Researcher: The target is the molybdopterin synthase sulfur carrier subunit from the Terrabacteria group: MSKNKTMPIIRIPTPLRPYVNGQGEVPVQGKTVAEVMQDLVTQFPSLRPHLYNSEGQLRPFVNLFLGADNVKELQGLETPLNETDTLILIPSIAGG

The starting design is an 82-residue minibinder: MSKKKKKKKLTKEDKEELKLIIRIIKKDIKYLKKNPNAGSKEDREFILNFYKEELKSIKENAPDIPEEMKIKPKQYKEVLKQ

Predicted starting complex, target first:
Amino acid sequence: MSKNKTMPIIRIPTPLRPYVNGQGEVPVQGKTVAEVMQDLVTQFPSLRPHLYNSEGQLRPFVNLFLGADNVKELQGLETPLNETDTLILIPSIAGG
Amino acid sequence: MSKKKKKKKLTKEDKEELKLIIRIIKKDIKYLKKNPNAGSKEDREFILNFYKEELKSIKENAPDIPEEMKIKPKQYKEVLKQ
Repeated sequence: MSKNKTMPIIRIPTPLRPYVNGQGEVPVQGKTVAEVMQDLVTQFPSLRPHLYNSEGQLRPFVNLFLGADNVKELQGLETPLNETDTLILIPSIAGG
Repeated sequence: MSKKKKKKKLTKEDKEELKLIIRIIKKDIKYLKKNPNAGSKEDREFILNFYKEELKSIKENAPDIPEEMKIKPKQYKEVLKQ
């Protein structure tokens, strides 16, 4: 009943958890996918080279799911997020 | 000398997230079997190591998932050799 999320959460895949202090879920600030991903790597700078290339672009194998939807099928990095949303980070070549 | 085993009960949300993760891994493994040179070599190595670790973690930390949702070693061993 009182388990309301007040900010979006990113679920972290197991191989990346050492870079986020072992956390499986990281609360983030932002109103879009782009903003929350930037907040994530600002909170945990050692995660940045695993997710972003040297030009500051998200690596192509980084896929983000909002529910069952890959955000590439929505508005991409501009996809809006609510404070109750969970974004699932799943590396994948095929993109889901 | 019995040792307490801590069993975590999966919430409904946990099960749905696991179902999504497993489906995506299965789909990507099938894709890579048909397309062994997809992506860069570095990306494939990262992704395959990610799958190995994630599947190991699921087996160790969520043993109560339905058997049909589990990814068996036979399904991913061929891909992981690449």

How does it sit?

Modeller: All structures and binding outcomes here are computed, not measured. Two binder helices meet the target. On the first, E17 forms a salt bridge with target R11, while L20, I21 and I24 cover the hydrophobic patch around target F65 and I90. Binder D28 hydrogen-bonds to the target's tail, through S92 and the backbone of I93 and A94. On the second helix, F46 and I47 rest against target F61, F50 meets target P13, P15 and P91, and E54 and S57 hydrogen-bond to target T14.

Researcher: Will the target be bound less tightly after swapping the binder's D to E at position 43, F to Y at position 50 and Y to R at position 51?

Modeller: No, about equally tightly in the prediction, so the starting design remains the parent. Binder E43 still meets target F61, and Y50 keeps a ring against the same prolines. Binder R51 hydrogen-bonds to the backbone of target P91, which the tyrosine only grazed, but together the swaps bring no net gain.

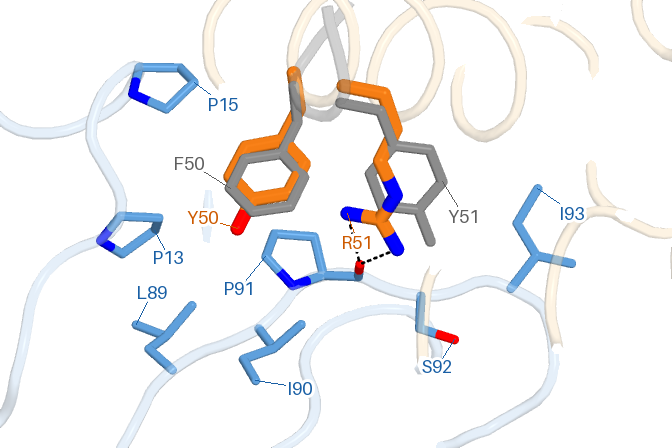
F to Y at position 50 and Y to R at position 51 near target P13, P15 and P91, with old side chains gray, new ones orange and target residues blue. The close-ups each come from a single predicted structure, whose polar contacts are dashed; a bond that most other predictions lack is treated as absent in the text.

Researcher: Is binding lower or higher after S to D at position 57?

Modeller: Predicted binding is higher, and this mutant becomes the parent. Both serine and aspartate touch target T14 and hydrogen-bond to it. The carboxylate may be a stronger acceptor, though the contacts alone don't explain the gain.

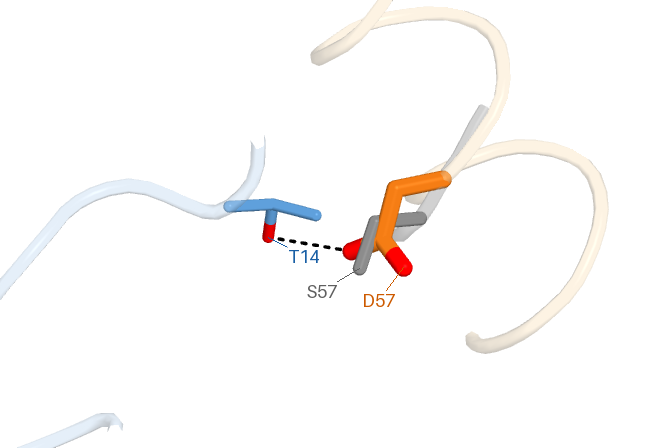
S to D at position 57, beside target T14.

Researcher: Does F to L at position 50 favour or disfavour binding?

Modeller: It disfavours binding in the model. Leucine still reaches target P15 and P91 but loses P13, and a new hydrogen bond from binder Y51 to the target's P91 backbone doesn't compensate. A broad aromatic face probably spans these prolines better.

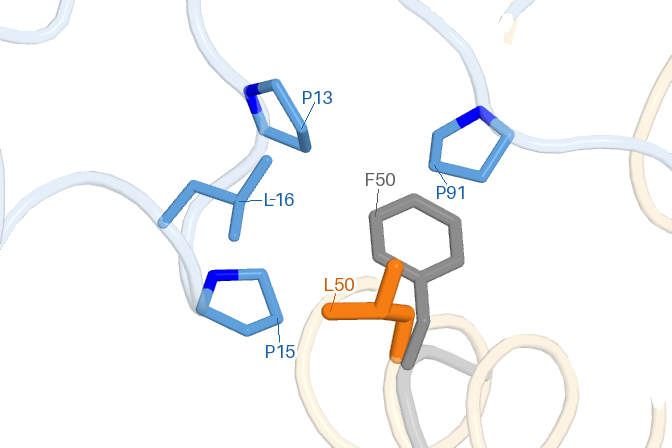
F to L at position 50, with target P13, P15 and P91.

Researcher: Should D to M at position 28 be avoided?

Modeller: Yes, predicted binding drops. Methionine lies against target S92, I93 and G96 but makes none of aspartate's hydrogen bonds. The first helix also seems to shift: binder L20 leaves target F65 and I90 for G67 and A68, binder D14 loses a salt bridge with target R11, and binder E17 nears the like-charged target E25.

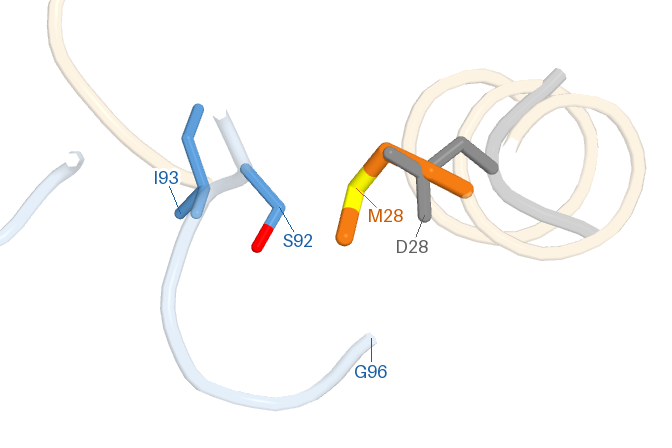
D to M at position 28 near target S92, I93 and G96, with the old binder overlaid on the new pose.

Researcher: Does F to L at position 46 compromise recognition of the target?

Modeller: Yes, recognition is predicted to suffer. The parent's phenylalanine touches both target F61 and P91, whereas leucine keeps only F61. Hydrophobicity alone seems insufficient without the ring's reach.

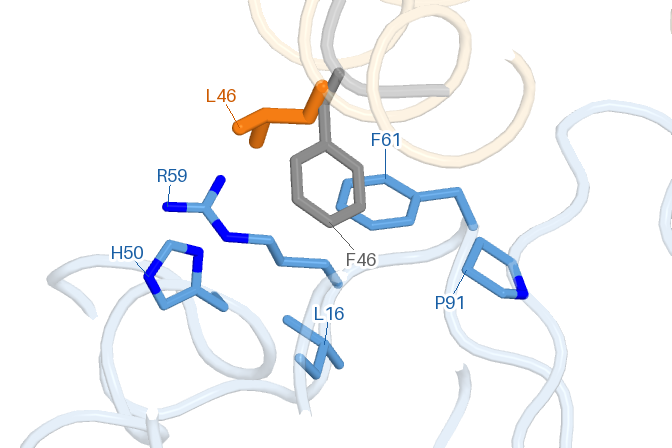
F to L at position 46, with target H50, F61 and P91.

Researcher: Will the target be held less tightly after F to Q at position 46?

Modeller: Yes, far less tightly, by prediction. This mutant has no reliable placement, so its contacts can't be read. Polar glutamine is presumably a poor substitute for a ring against target F61 and P91.

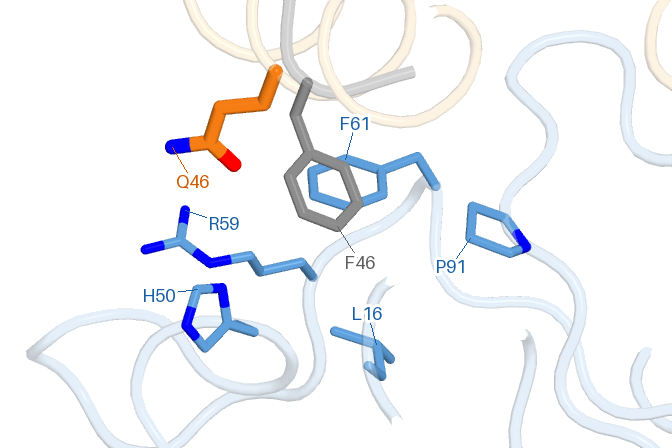
F to Q at position 46, shown with target H50, F61 and P91.

Researcher: Is binding lower or higher after L to I at position 20?

Modeller: Lower, in the model. Leucine sits on target F65 and I90, while isoleucine only brushes G67 and A68. Binder D14 also loses its salt bridge to target R11, and binder F46 loses target P91. Branching nearer the backbone may spoil the first helix's fit, even at equal size.

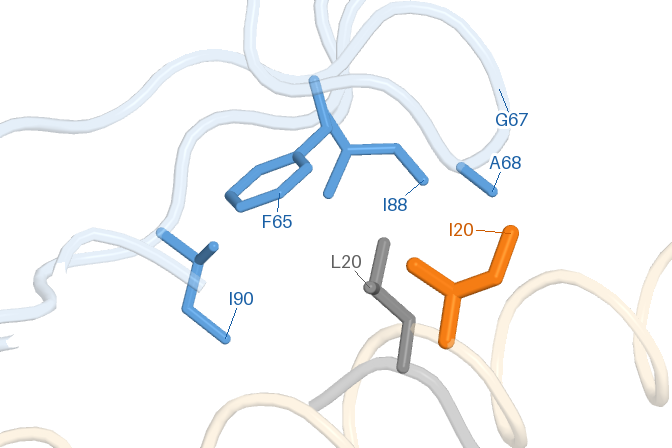
L to I at position 20, among target F65, G67, A68 and I90.

Researcher: Comment on whether D to P at position 28 favours binding.

Modeller: It strongly disfavours predicted binding, and no trustworthy pose emerges. Proline cannot reproduce aspartate's hydrogen bonds to the target's tail and, lacking a backbone amide hydrogen, probably disrupts the first helix too.

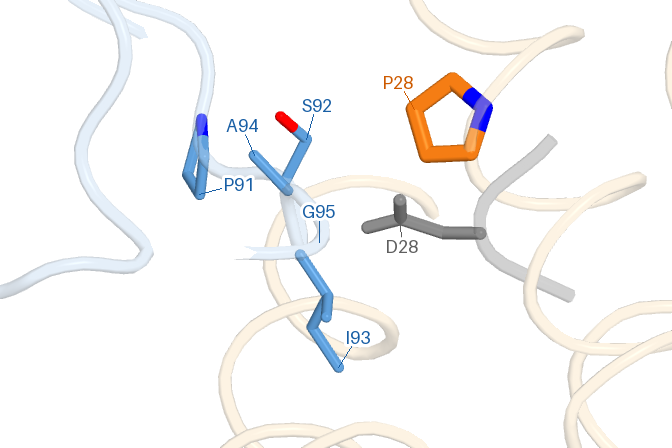
D to P at position 28, with target S92, I93 and A94.

Researcher: Should A to P at position 38 be avoided?

Modeller: Not necessarily; it's predicted to be neutral, and the parent stays. From this binder loop, proline settles against target I93, which alanine hardly reaches, while binder D57 loses its hydrogen bond to target T14. A loop probably accommodates proline more easily than a helix does.

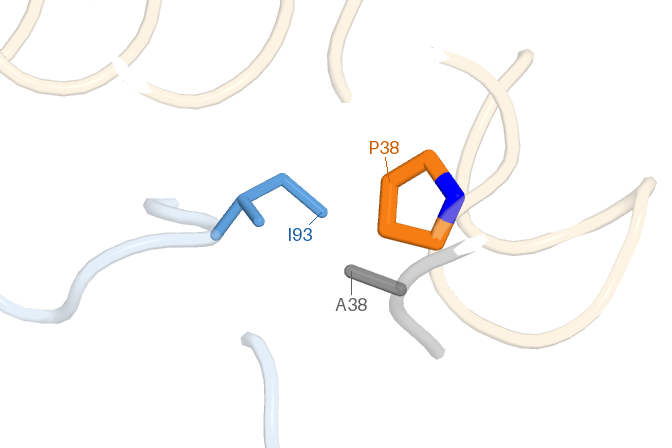
A to P at position 38, beside target I93.

Researcher: Do E to A at position 13, K to R at position 52 and E to S at position 54 together compromise recognition?

Modeller: No, predicted recognition improves, and all three pass into the new parent. Binder A13 just grazes target R11, where glutamate had no lasting contact, and position 52 has no steady partner either way. Binder S54 gives up glutamate's hydrogen bond to the target's T14 backbone and only skims P15, while binder I47 loses target I93. These contacts don't explain the gain, and no single swap can take the credit.

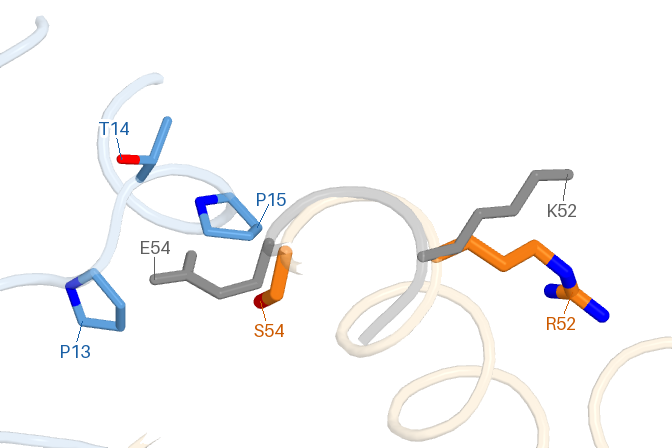
E to S at position 54 and K to R at position 52, with target P13, T14 and P15.

Researcher: Will the target be bound less tightly after D to S at position 14?

Modeller: Yes, weaker binding is expected. Aspartate forms a salt bridge with target R11, whereas the short, neutral serine finds no lasting contact. Losing that charge pair is the likely cost.

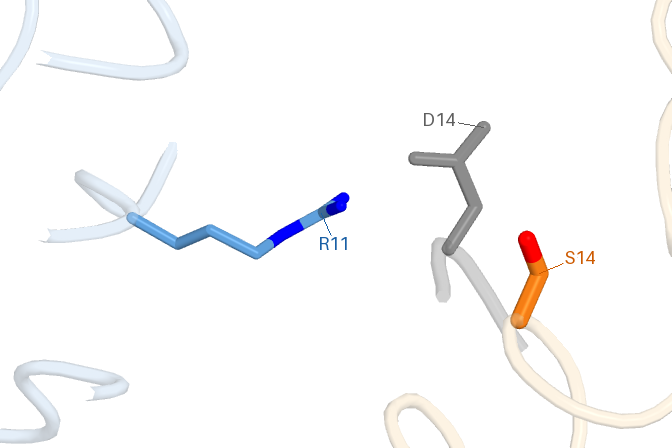
D to S at position 14, beside target R11.

Researcher: Is binding lower or higher after F to N at position 46?

Modeller: Computed binding is lower. In this parent the ring touches target L16, H50, F61 and P91; asparagine keeps only F61. Binder I47 regains target I93, but binder D43 loses a salt bridge to target R59. A small amide probably leaves this site underfilled.

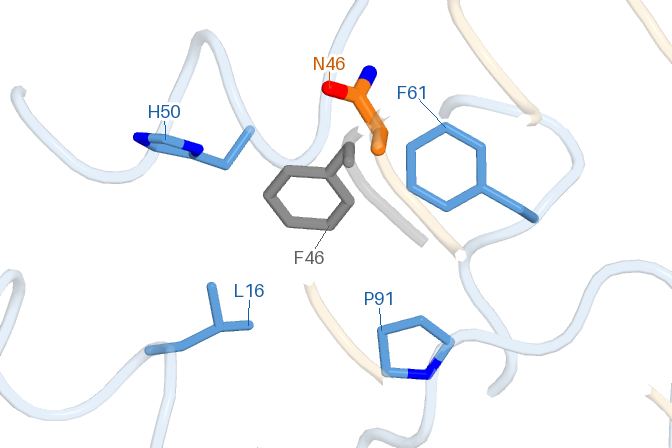
F to N at position 46, among target L16, H50, F61 and P91.

Researcher: Does I to A at position 24 favour or disfavour binding?

Modeller: It favours binding in the prediction, and this mutant becomes the parent. Isoleucine presses on target F65, I90 and S92, while alanine only brushes I90, S92 and G96. Binder A13, L20 and I47 now settle onto target R11, I88 and I93 respectively, although binder D43 loses its salt bridge to target R59. Less bulk here may let the surrounding interface seat better.

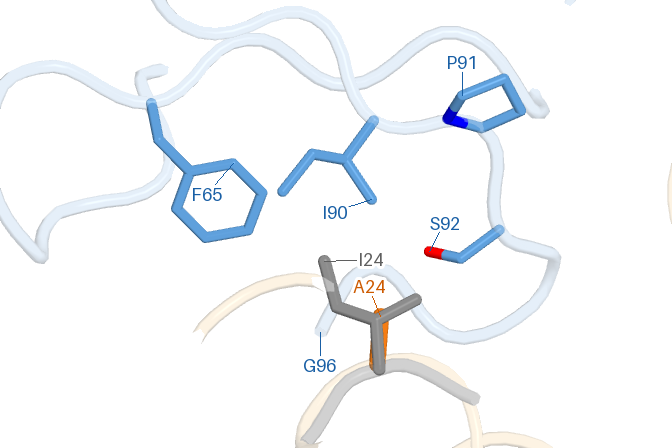
I to A at position 24, with target F65, I90 and S92.

Researcher: Should F to V at position 46 be avoided?

Modeller: Yes, modelled binding drops sharply. Valine keeps target F61 but loses H50 and P91, and binder L20 comes off target I88. Binder D43 recovers its salt bridge to target R59, which apparently cannot make up for a short, branched side chain replacing the ring.

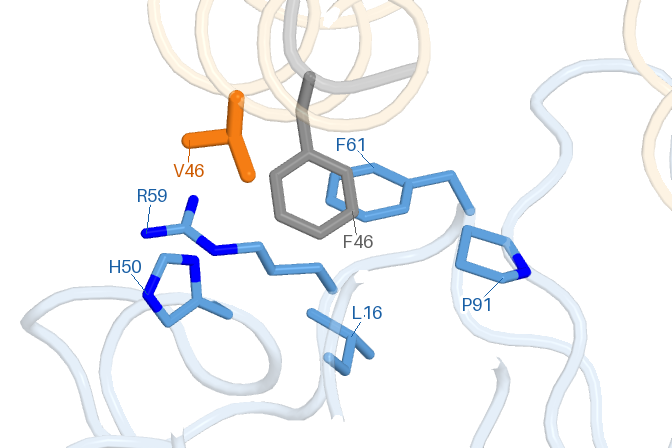
F to V at position 46, with target H50, R59, F61 and P91.

Researcher: Is recognition compromised by E to L at position 16, F to Y at position 46 and I to V at position 47?

Modeller: No, predicted recognition is essentially unaffected, so the parent stays. Binder L16 gains contact with target G67 and I88. Binder Y46 keeps target F61 and hydrogen-bonds to H50 but loses P91, and binder V47 loses target S92. Elsewhere, binder Y51 bonds to the target's P91 backbone, binder L20 leaves target I88, and binder E42 loses a salt bridge to target R59. Gains and losses may cancel.

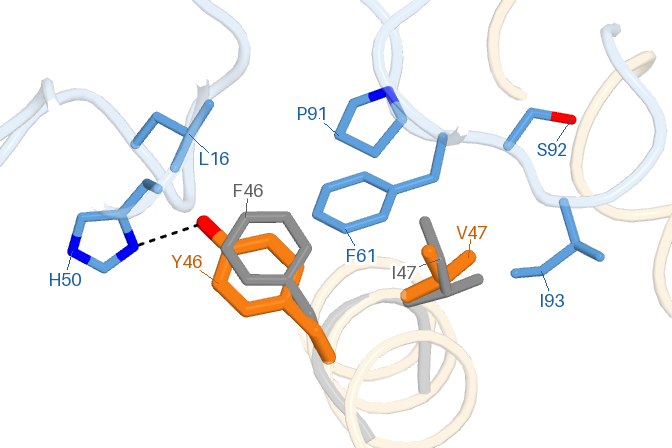
I to V at position 47 and F to Y at position 46, with target H50, F61, P91 and S92.

Researcher: Will the target be held less tightly after F to Y at position 46, Y to H at position 51 and K to L at position 59?

Modeller: No, about as tightly in the model, and the parent is kept. Binder Y46 again trades target P91 for a hydrogen bond to target H50. Binder position 51 remains marginal to the interface, and 59 has no steady contact. Binder F50 gains target L16, while binder E42 loses its pairing with target R59. Tyrosine seems tolerated at 46 because it preserves the ring.

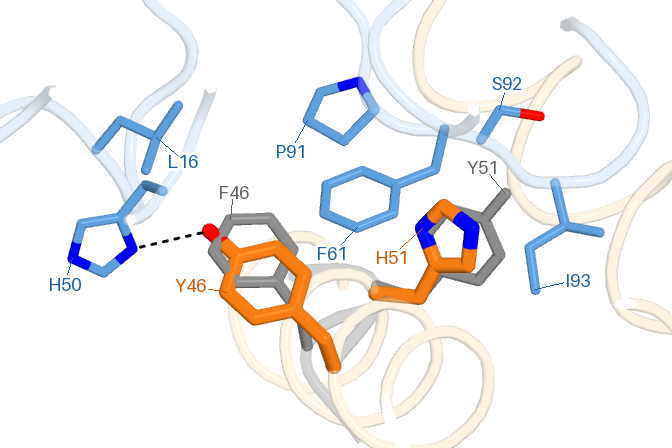
F to Y at position 46 and Y to H at position 51, with target H50, F61 and P91.

Researcher: Which design comes out best overall?

Modeller: The one carrying E to A at position 13, I to A at position 24, K to R at position 52, E to S at position 54 and S to D at position 57. It is predicted to bind far better than the start, with a confidently modelled interface.

Its sequence is: MSKKKKKKKLTKADKEELKLIIRAIKKDIKYLKKNPNAGSKEDREFILNFYRESLKDIKENAPDIPEEMKIKPKQYKEVLKQ

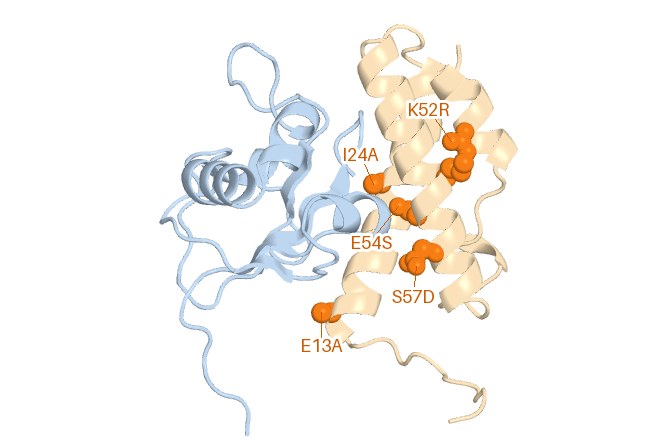
The whole final complex, with the target pale blue, the binder pale orange and side chains that differ from the start as orange spheres.

Researcher: What does this target want from a binder?

Modeller: On the first helix, the predictions favour acidic residues at 14 and 17 facing target R11, leucine at 20 on the patch of target F65, I88 and I90, and a small alanine at 24. They also favour aspartate at 28, hydrogen-bonding to the backbone of the target's tail.

On the second helix, they favour an aromatic ring at 46 against target H50, F61 and P91, a hydrophobic neighbour at 47, another ring at 50 across the target's prolines, and aspartate at 57 beside target T14. Tyrosine appears acceptable for either ring, though it is only seen alongside other swaps.

They argue against non-aromatic residues at 46, leucine at 50, isoleucine at 20, and giving up the aspartate at 14 or 28, especially for a proline within the helix.